The starting design was a nanobody that sat against a largely helical face of its target, the lysozyme inhibitor LprI N-terminal domain-containing protein from the Rhizobium/Agrobacterium group.

Target sequence: MTSKLAAILLSGTLATTLLAPNLATPAAAASFDCERTDLAPDEKVICDTRVLNDADVKMVTTFDILTSLLAMGNRDKLREEQSAWLKKRQACGGDAACLTGAYEERMKQLNEAYEGLSRPL

Starting nanobody: DVQLVESGGGVVQPGGSLRLSCVASGYTSVAFLVGWYRQAPGKEREKVAHINVFDKTNYADSAKGRFTISRDESKNTVYLQMNSLRPEDTAAYYCRALYGVRLTEYWGQGTLVTVSS

Here is the predicted structure of the unmutated complex.
Amino acid sequence: MTSKLAAILLSGTLATTLLAPNLATPAAAASFDCERTDLAPDEKVICDTRVLNDADVKMVTTFDILTSLLAMGNRDKLREEQSAWLKKRQACGGDAACLTGAYEERMKQLNEAYEGLSRPL
Amino acid sequence: DVQLVESGGGVVQPGGSLRLSCVASGYTSVAFLVGWYRQAPGKEREKVAHINVFDKTNYADSAKGRFTISRDESKNTVYLQMNSLRPEDTAAYYCRALYGVRLTEYWGQGTLVTVSS
């Protein structure tokens, strides 16, 4: 009777199962802490959606670069526009399509600020 | 720090095609600008194409209509599709990228493209 061999094979299967969960890493936003327990609805969706997390990283990195390139008056304007845009993003709530559109709109605004430089890269 | 690794170079006949890849690793933020440059023996390094963080592209006159720069952000990879290759396209091809608030410049080690019959 071969029942002893079946028990050994089941033990091997359990070891394989433990390796699979360690390959996944959750996405994290660049502009806020995804580990907070008090995330707003828009923040929750951004943390949980890889494409939106990547859009947030891209937007924040681009904004930071532009603030370093712009003269002081234009830099202050860009910061004011960022604050106003964040209110628009928050108004999306948990609507992923709304959030996607918000990030696309902000990248267009940042591009306009970049193209206004006298010596673009 | 960022490392840029080019691949996809090789030997091809005139009229052939190659696709170059530039894979970035290390510093994982978005590149503000990524470009392809080339240098033939005895010549100065010249721009071929670039793509910025806004997906705006720019091509040298010698590349327009034959070469296409594109990006796959999920793979941290920028491509140069080279079609209708000519012997004068023979060069070492280099990836250049600008990263971070300081726009720090990084170069790959290059990949060789040879166009000959």
């Amino acid at each position: 009777m071969t029942s002893k061999l079946a028990a050994i094979l089941l033990s091997g299967t359990l070891a394989t199962t433990l390796l699979a969960p360690n390959l996944a890493t959750p996405a994290a936003a660049a502009s806020f802490d995804c580990e907070r327990t008090d995330l707003a609805p828009d923040e929750k969706v951004i943390c949980d959606t890889r494409v939106l997390n990547d859009a947030d990283v891209k937007m924040v990195t681009t904004f930071d670069i532009l603030t370093s390139l712009l003269a002081m008056g234009n830099r202050d304007k860009l910061r004011e526009e960022q604050s106003a845009w964040l209110k628009k993003r928050q108004a999306c709530g948990g609507d992923a399509a709304c959030l996607t559109g918000a990030y696309e709109e902000r990248m267009k605004q940042l591009n306009e600020a970049y193209e206004g430089l006298s010596r673009p890269l | 720090d960022v490392q840029l690794v080019e691949s996809g170079g090789g030997v091809v006949q005139p009229g052939g095609s190659l696709r170059l890849s530039c894979v970035a690793s290390g510093y994982t933020s978005v590149a503000f600008l990524v470009g392809w440059y080339r240098q033939a023996p005895g010549k100065e390094r010249e721009k071929v194409a670039h793509i910025n963080v806004f997906d705006k592209t720019n091509y040298a006159d010698s590349a327009k209509g034959r070469f296409t720069i594109s990006r796959d952000e999920s793979k941290n990879t920028v491509y140069l599709q080279m079609n209708s290759l000519r012997p004068e396209d023979t060069a070492a091809y280099y990836c250049r990228a600008l990263y971070g608030v300081r726009l720090t410049e990084y170069w790959g080690q290059g990949t060789l493209v040879t166009v000959s019959s």

Residues are numbered sequentially along each chain, not by an antibody scheme. The binder's F32 (CDR1), F54 (CDR2) and L103 (CDR3) covered a mostly nonpolar target surface that included I65, L69, M107, L110, Y114 and L121. Nearby, the binder's V30, V53 and E73 gathered around target K58. All structures and binding changes described here were computed, not measured in the laboratory. Each variant was built from, and compared with, the best design up to that point, called the parent sequence.

## Variant 1: F32Y/F54Y/G100S

In the parent sequence, F32 lay against target I65, Y114 and L121, F54 met target T62, M107, L110, N111 and Y114, and G100 grazed target I65. The predicted binding outcome was a large loss. The variant could not be placed reliably. Each substitution added a hydroxyl group, which may have been costly to bury against this surface.

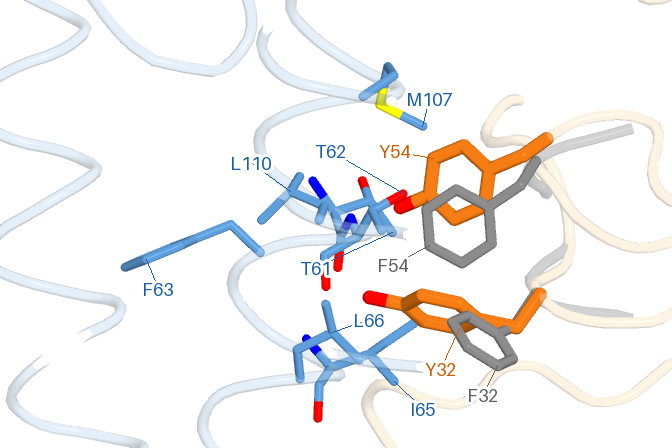
F54Y and F32Y overlaid on the parent pose near target T62, I65, M107 and L110, with old side chains gray, new ones orange and target residues blue. Only one of the repeated predictions is pictured each time, with dashes for its possible hydrogen bonds; the text follows the consensus of the predictions, so the two can differ.

## Variant 2: V30I/V101S

V30 rested on target K58, while V101 in CDR3 touched target D64 and made a backbone hydrogen bond to target S68. The variant was predicted to bind less strongly than the parent sequence. I30 kept the K58 contact, but S101 only brushed target I65 and S68. The smaller, polar serine probably loosened the hold of CDR3.

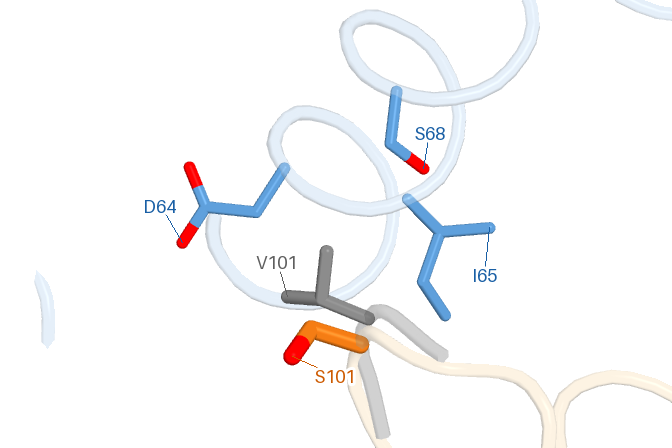
V101S beside target D64, I65 and S68.

## Variant 3: V53W/D55E

In CDR2, V53 packed against target K58 and hydrogen-bonded to it through the backbone, while D55 barely reached it. Under V53W/D55E, the modelled interface became much weaker. W53 touched target K58 and T61 and hydrogen-bonded to T62, and E55 made no lasting contact. Binder L33 gained target L121, but V30 lost target K58 and F54 lost target L110 and Y114. The bulky indole may have levered its neighbors away.

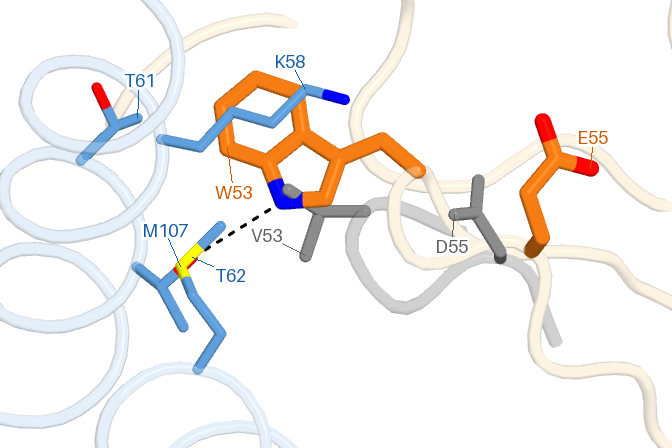
V53W and D55E near target K58, T61, T62 and M107.

## Variant 4: F32W/F54L/G100A

F32 and F54 shared target Y114, and G100 skimmed target I65. With these substitutions, the predicted complex seemed far more loosely bound. No dependable pose emerged. All the new residues were nonpolar, so shape was a likelier problem than polarity, though no one substitution could be blamed.

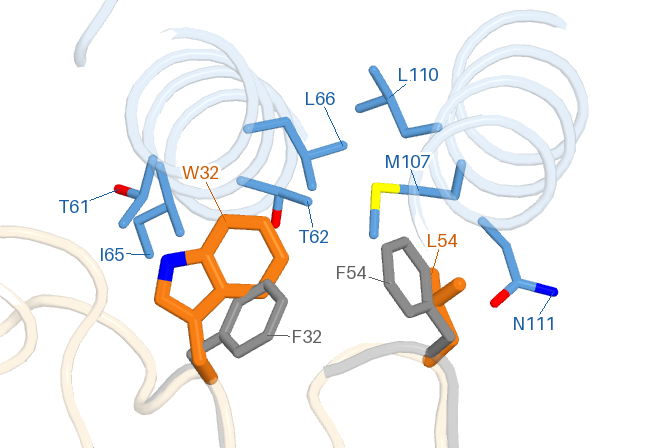
F54L and F32W overlaid on the parent pose near target T62, I65, M107 and L110.

## Variant 5: F54Y/K56Y/L98M

F54 sat against target M107 and L110, K56 lightly touched target N111 and E115, and L98 grazed target L121. This variant was predicted to be a much weaker binder than the parent sequence. Its position on the target was uncertain. As in variant 1, a hydroxyl at position 54 may have suited the nonpolar surroundings poorly.

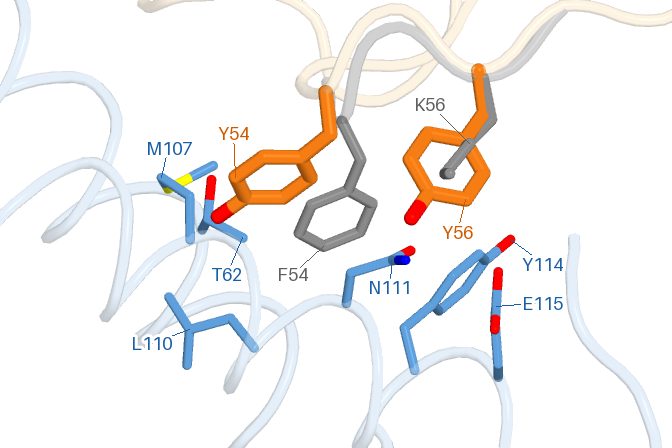
F54Y and K56Y overlaid on the parent pose near target M107, L110, N111 and E115.

## Variant 6: G100S/L103Y

Both positions lay in CDR3, where G100 brushed target I65 and L103 nestled against target I65, L69 and L121. The computed outcome for binding was a heavy loss. No arrangement was predicted with confidence. Tyrosine may have fitted badly among these aliphatic side chains, or the loop may have needed glycine's flexibility.

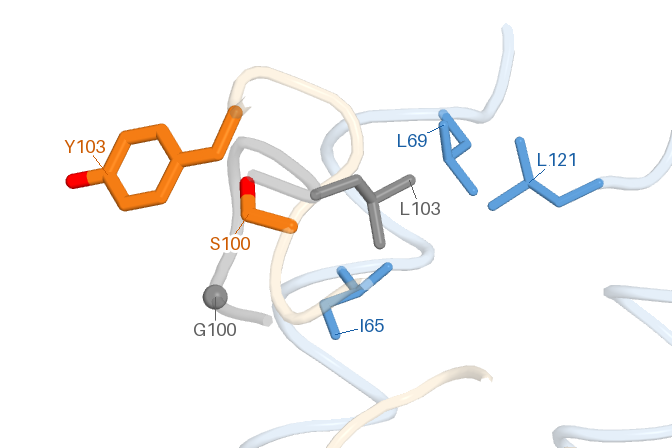
L103Y and G100S overlaid on the parent pose near target I65, L69 and L121.

## Variant 7: S29Y/F32Y/N52D

S29 and N52 made only glancing contact with target T61 and Y114, respectively, whereas F32 was well seated against target I65, Y114 and L121. The variant was expected to bind far less strongly than the parent sequence. Its pose was unreliable. Added bulk, a buried hydroxyl or the new negative charge could each have been responsible.

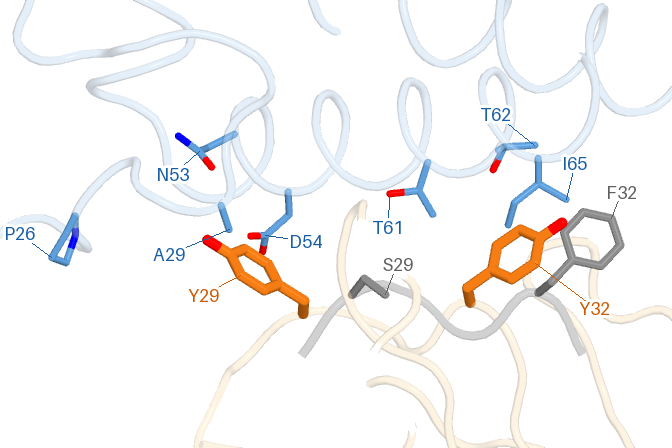
F32Y and S29Y with target residues including D54, T61, T62 and I65.

## Variant 8: V30F

V30, in CDR1, touched only target K58. Under V30F, the predicted interface became stronger. F30 spread across target V57, K58 and T61, although binder V53 lost its backbone hydrogen bond to K58. The broad ring probably covered helix surface that valine could not reach, including the nonpolar stem of the lysine. This variant became the parent sequence.

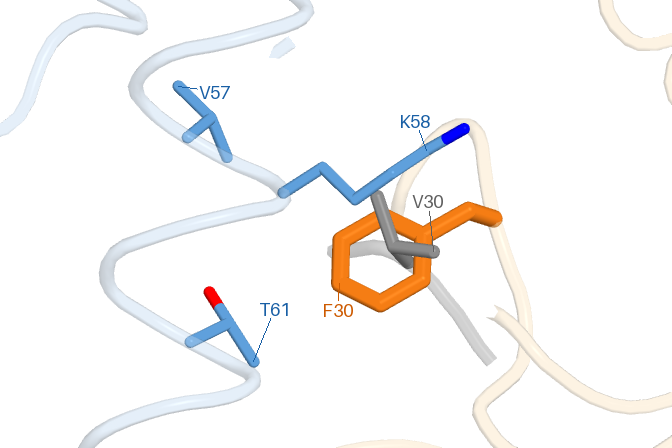
V30F against target V57, K58 and T61.

## Variant 9: F30I/A31P/K56R

F30 spanned target V57, K58 and T61, A31 had no steady contact, and K56 hovered by target N111 and E115. With these substitutions, the modelled complex seemed much more loosely bound. I30 reached only K58, P31 remained out of contact, and R56 formed a salt bridge with E115. The new ion pair apparently could not make up for the lost aromatic coverage.

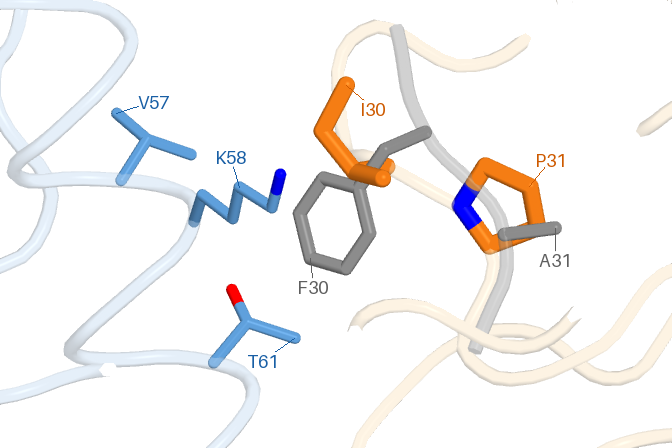
F30I and A31P near target V57, K58 and T61.

## Variant 10: V53I/R102D

V53 leaned on target K58, and R102 in CDR3 made no regular contact. The variant was predicted to be a stronger binder than the parent sequence. I53 touched target K58 and T62 and restored the backbone hydrogen bond to K58, while D102 stayed clear of the target. Binder V101 regained its backbone bond to target S68, and F30 lost target T61. Isoleucine may have filled space without tryptophan's crowding, though the charge reversal could also have contributed. Both substitutions were carried forward.

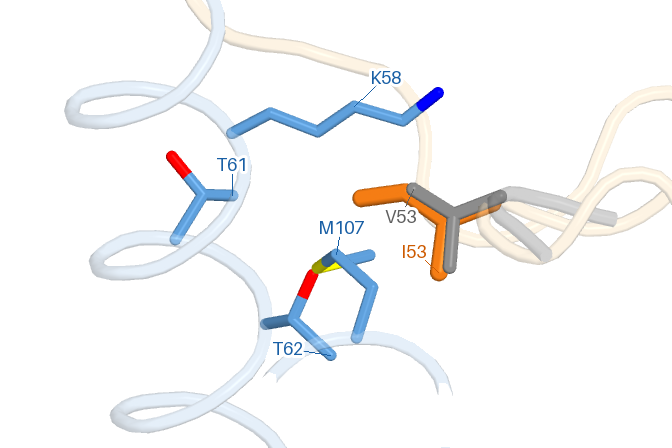
V53I beside target K58, T61, T62 and M107.

## Variant 11: F30Q/F54I/K56H

F30 covered target V57 and K58, F54 occupied the patch around target M107 and L110, and K56 skirted target N111 and E115. The predicted result was a large loss of binding. No trustworthy pose was obtained. Polar glutamine and β-branched isoleucine may have been poor replacements for the rings, but their effects could not be separated from that of histidine.

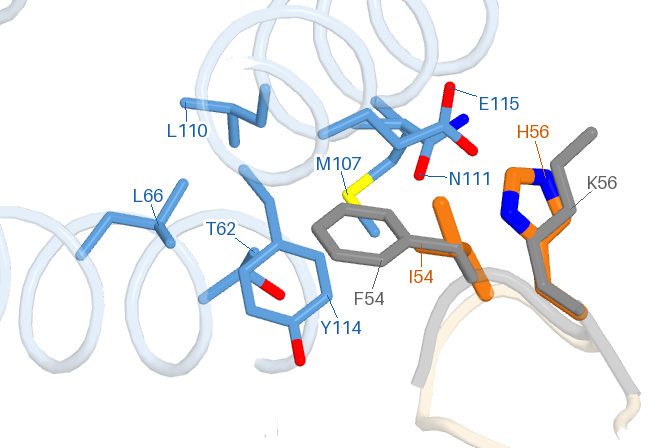
F54I and K56H overlaid on the parent pose near target M107, L110, N111 and E115.

## Variant 12: F30V/K56R/V101R

F30 lay on target V57 and K58, K56 grazed target N111 and E115, and V101 engaged target D64 and S68. The variant was computed to bind far less strongly than the parent sequence. V30 kept only K58, which binder E73 now also packed against, and R56 paired with E115. R101 touched S68 and hydrogen-bonded to the D64 backbone, but binder L103 lost target L69. Again, new polar contacts seemed a poor exchange for nonpolar packing.

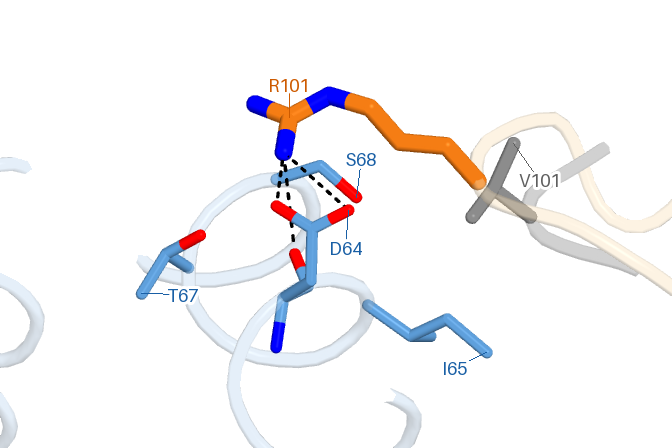
V101R near target D64, I65, T67 and S68.

## Variant 13: F32E/L103Y

F32 and L103 both bore on target I65 and L121. Under F32E/L103Y, the predicted interface became much weaker. The binder found no well-defined placement. Burying a carboxylate against these hydrocarbon side chains would probably be costly, and tyrosine may have added a mismatch in shape.

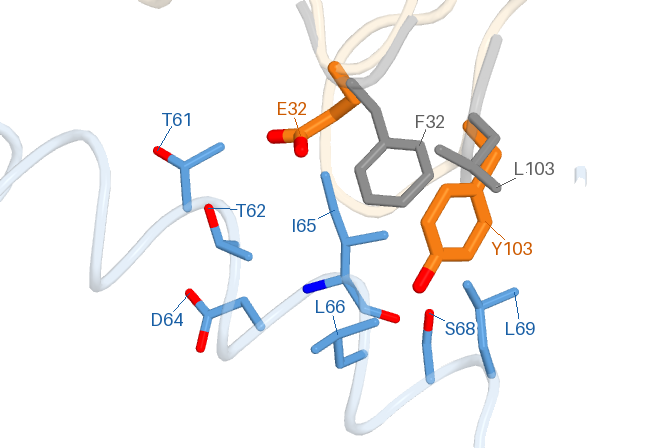
L103Y and F32E overlaid on the parent pose near target T62, I65, L66 and L69.

## Variant 14: F32W/F54Y

F32 and F54 together covered the target surface from I65 to M107 and L110. With both rings enlarged, the computed complex seemed far more loosely bound. Its geometry remained uncertain. Aromatic character alone was evidently not enough, perhaps because there was little room for larger rings bearing polar groups.

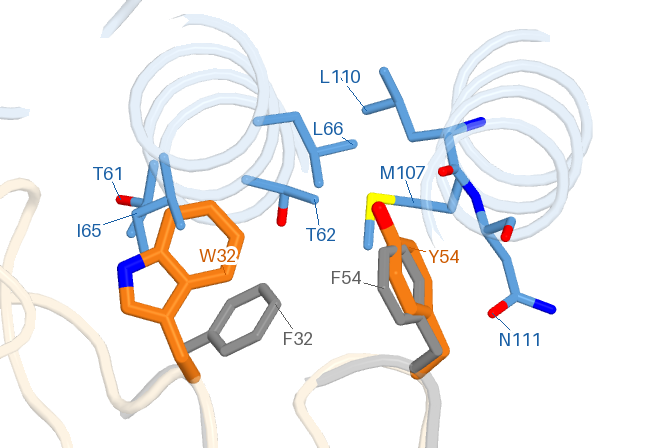
F54Y and F32W overlaid on the parent pose near target T62, I65, M107 and L110.

## Variant 15: F30V/L33R/K56R

F30 rested on target V57 and K58, L33 brushed target L121, and K56 lay at the edge of target N111 and E115. This variant was predicted to be a much weaker binder than the parent sequence. V30 touched only K58, R33 made no persistent contact, and R56 formed no salt bridge this time. Shrinking residue 30 was again a plausible cause, although K56R had also accompanied every such change to valine or isoleucine.

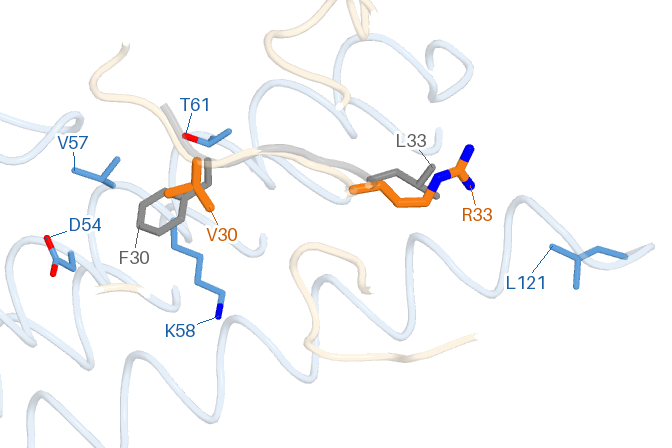
F30V and L33R with target V57, K58, T61 and L121.

## Variant 16: T28I/A31P/F54L

T28 and A31 in CDR1 had no steady contacts, while F54 met target T62, M107, L110, N111 and Y114. The predicted binding outcome was a gain. I28 and P31 stayed off the target. L54 gave up Y114 but kept the other contacts, reached target K58 and made a backbone hydrogen bond to N111. Binder N52 now hydrogen-bonded to N111 and packed against Y114, and F32 gained target T62.

Binder I53 lost its backbone bond to K58 and V101 lost target D64, while framework R71 no longer sat near the like charge of K58. The smaller leucine may have let CDR2 settle closer, and proline may have stiffened CDR1. Since F54L and A31P had each appeared in a losing variant, their value probably depended on the accompanying residues. All three substitutions were carried forward.

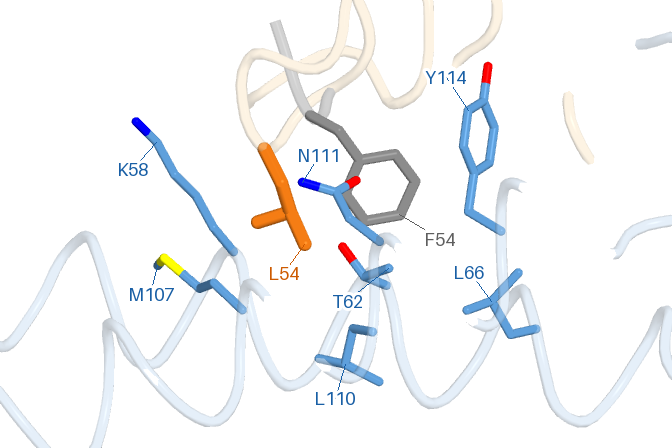
F54L among target K58, T62, M107, L110, N111 and Y114.

## Variant 17: L98F/G100D

In CDR3, L98 and G100 only skimmed target L121 and I65, respectively. The variant was predicted to bind far less strongly than the parent sequence. It could not be positioned with any certainty. Aspartate would bring charge close to I65, and every replacement of G100 had accompanied a large loss, suggesting a need for glycine, though none was tested alone.

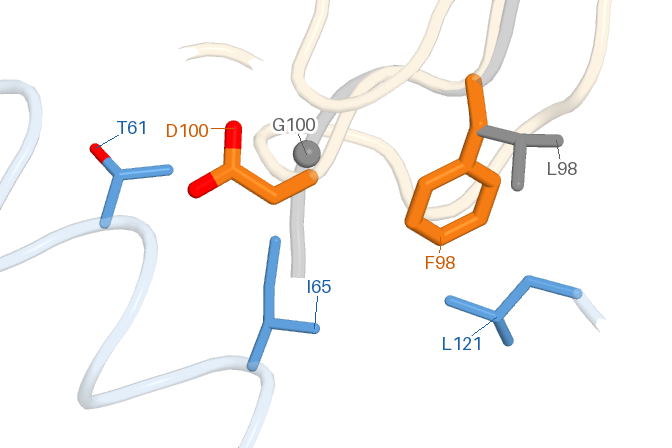
G100D and L98F overlaid on the parent pose near target T61, I65 and L121.

## The final design and the target's preferences

The best design was variant 16, which carried T28I/V30F/A31P/V53I/F54L/R102D. Its interface was modelled with confidence, and its predicted binding was far better than that of the starting design.

Final nanobody: DVQLVESGGGVVQPGGSLRLSCVASGYISFPFLVGWYRQAPGKEREKVAHINILDKTNYADSAKGRFTISRDESKNTVYLQMNSLRPEDTAAYYCRALYGVDLTEYWGQGTLVTVSS

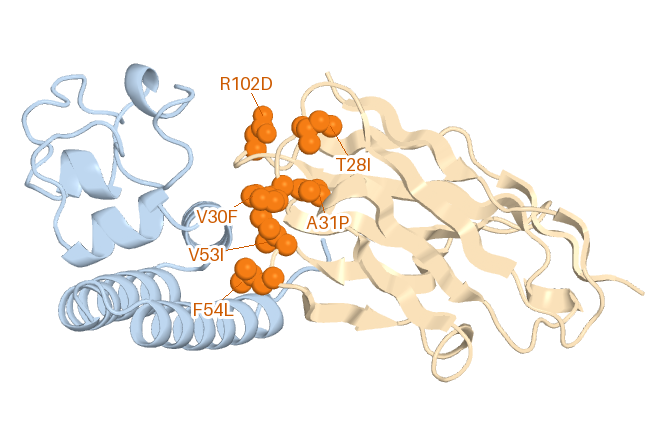
The whole final complex, with the target pale blue, the binder pale orange and side chains that differ from the start as orange spheres.

The predictions favored close-fitting nonpolar side chains at the center of the interface. These were phenylalanine at binder position 32, against target T62, I65, Y114 and L121, and leucine at 54, against target M107 and L110. Valine at 101 and leucine at 103 covered target I65, with L103 also reaching L69. Around target K58, the preference was for phenylalanine at 30, the only substitution tested alone, and a medium-sized aliphatic residue such as isoleucine at 53.

Polar contacts completed the final model. Binder N52 and the L54 backbone hydrogen-bonded to target N111, and binder R96 to the backbone of target L121. Binder K56 and E73 formed salt bridges with target E115 and K58, respectively.

The predictions disfavored variants with larger or polar residues at binder positions 32 and 103, tyrosine or isoleucine at 54, tryptophan at 53, serine or arginine at 101, or any replacement of G100. Because these changes came in combinations, each remains only a suspect. Overall, the predictions favored preserving snug nonpolar packing over trading it for an extra hydrogen bond or salt bridge.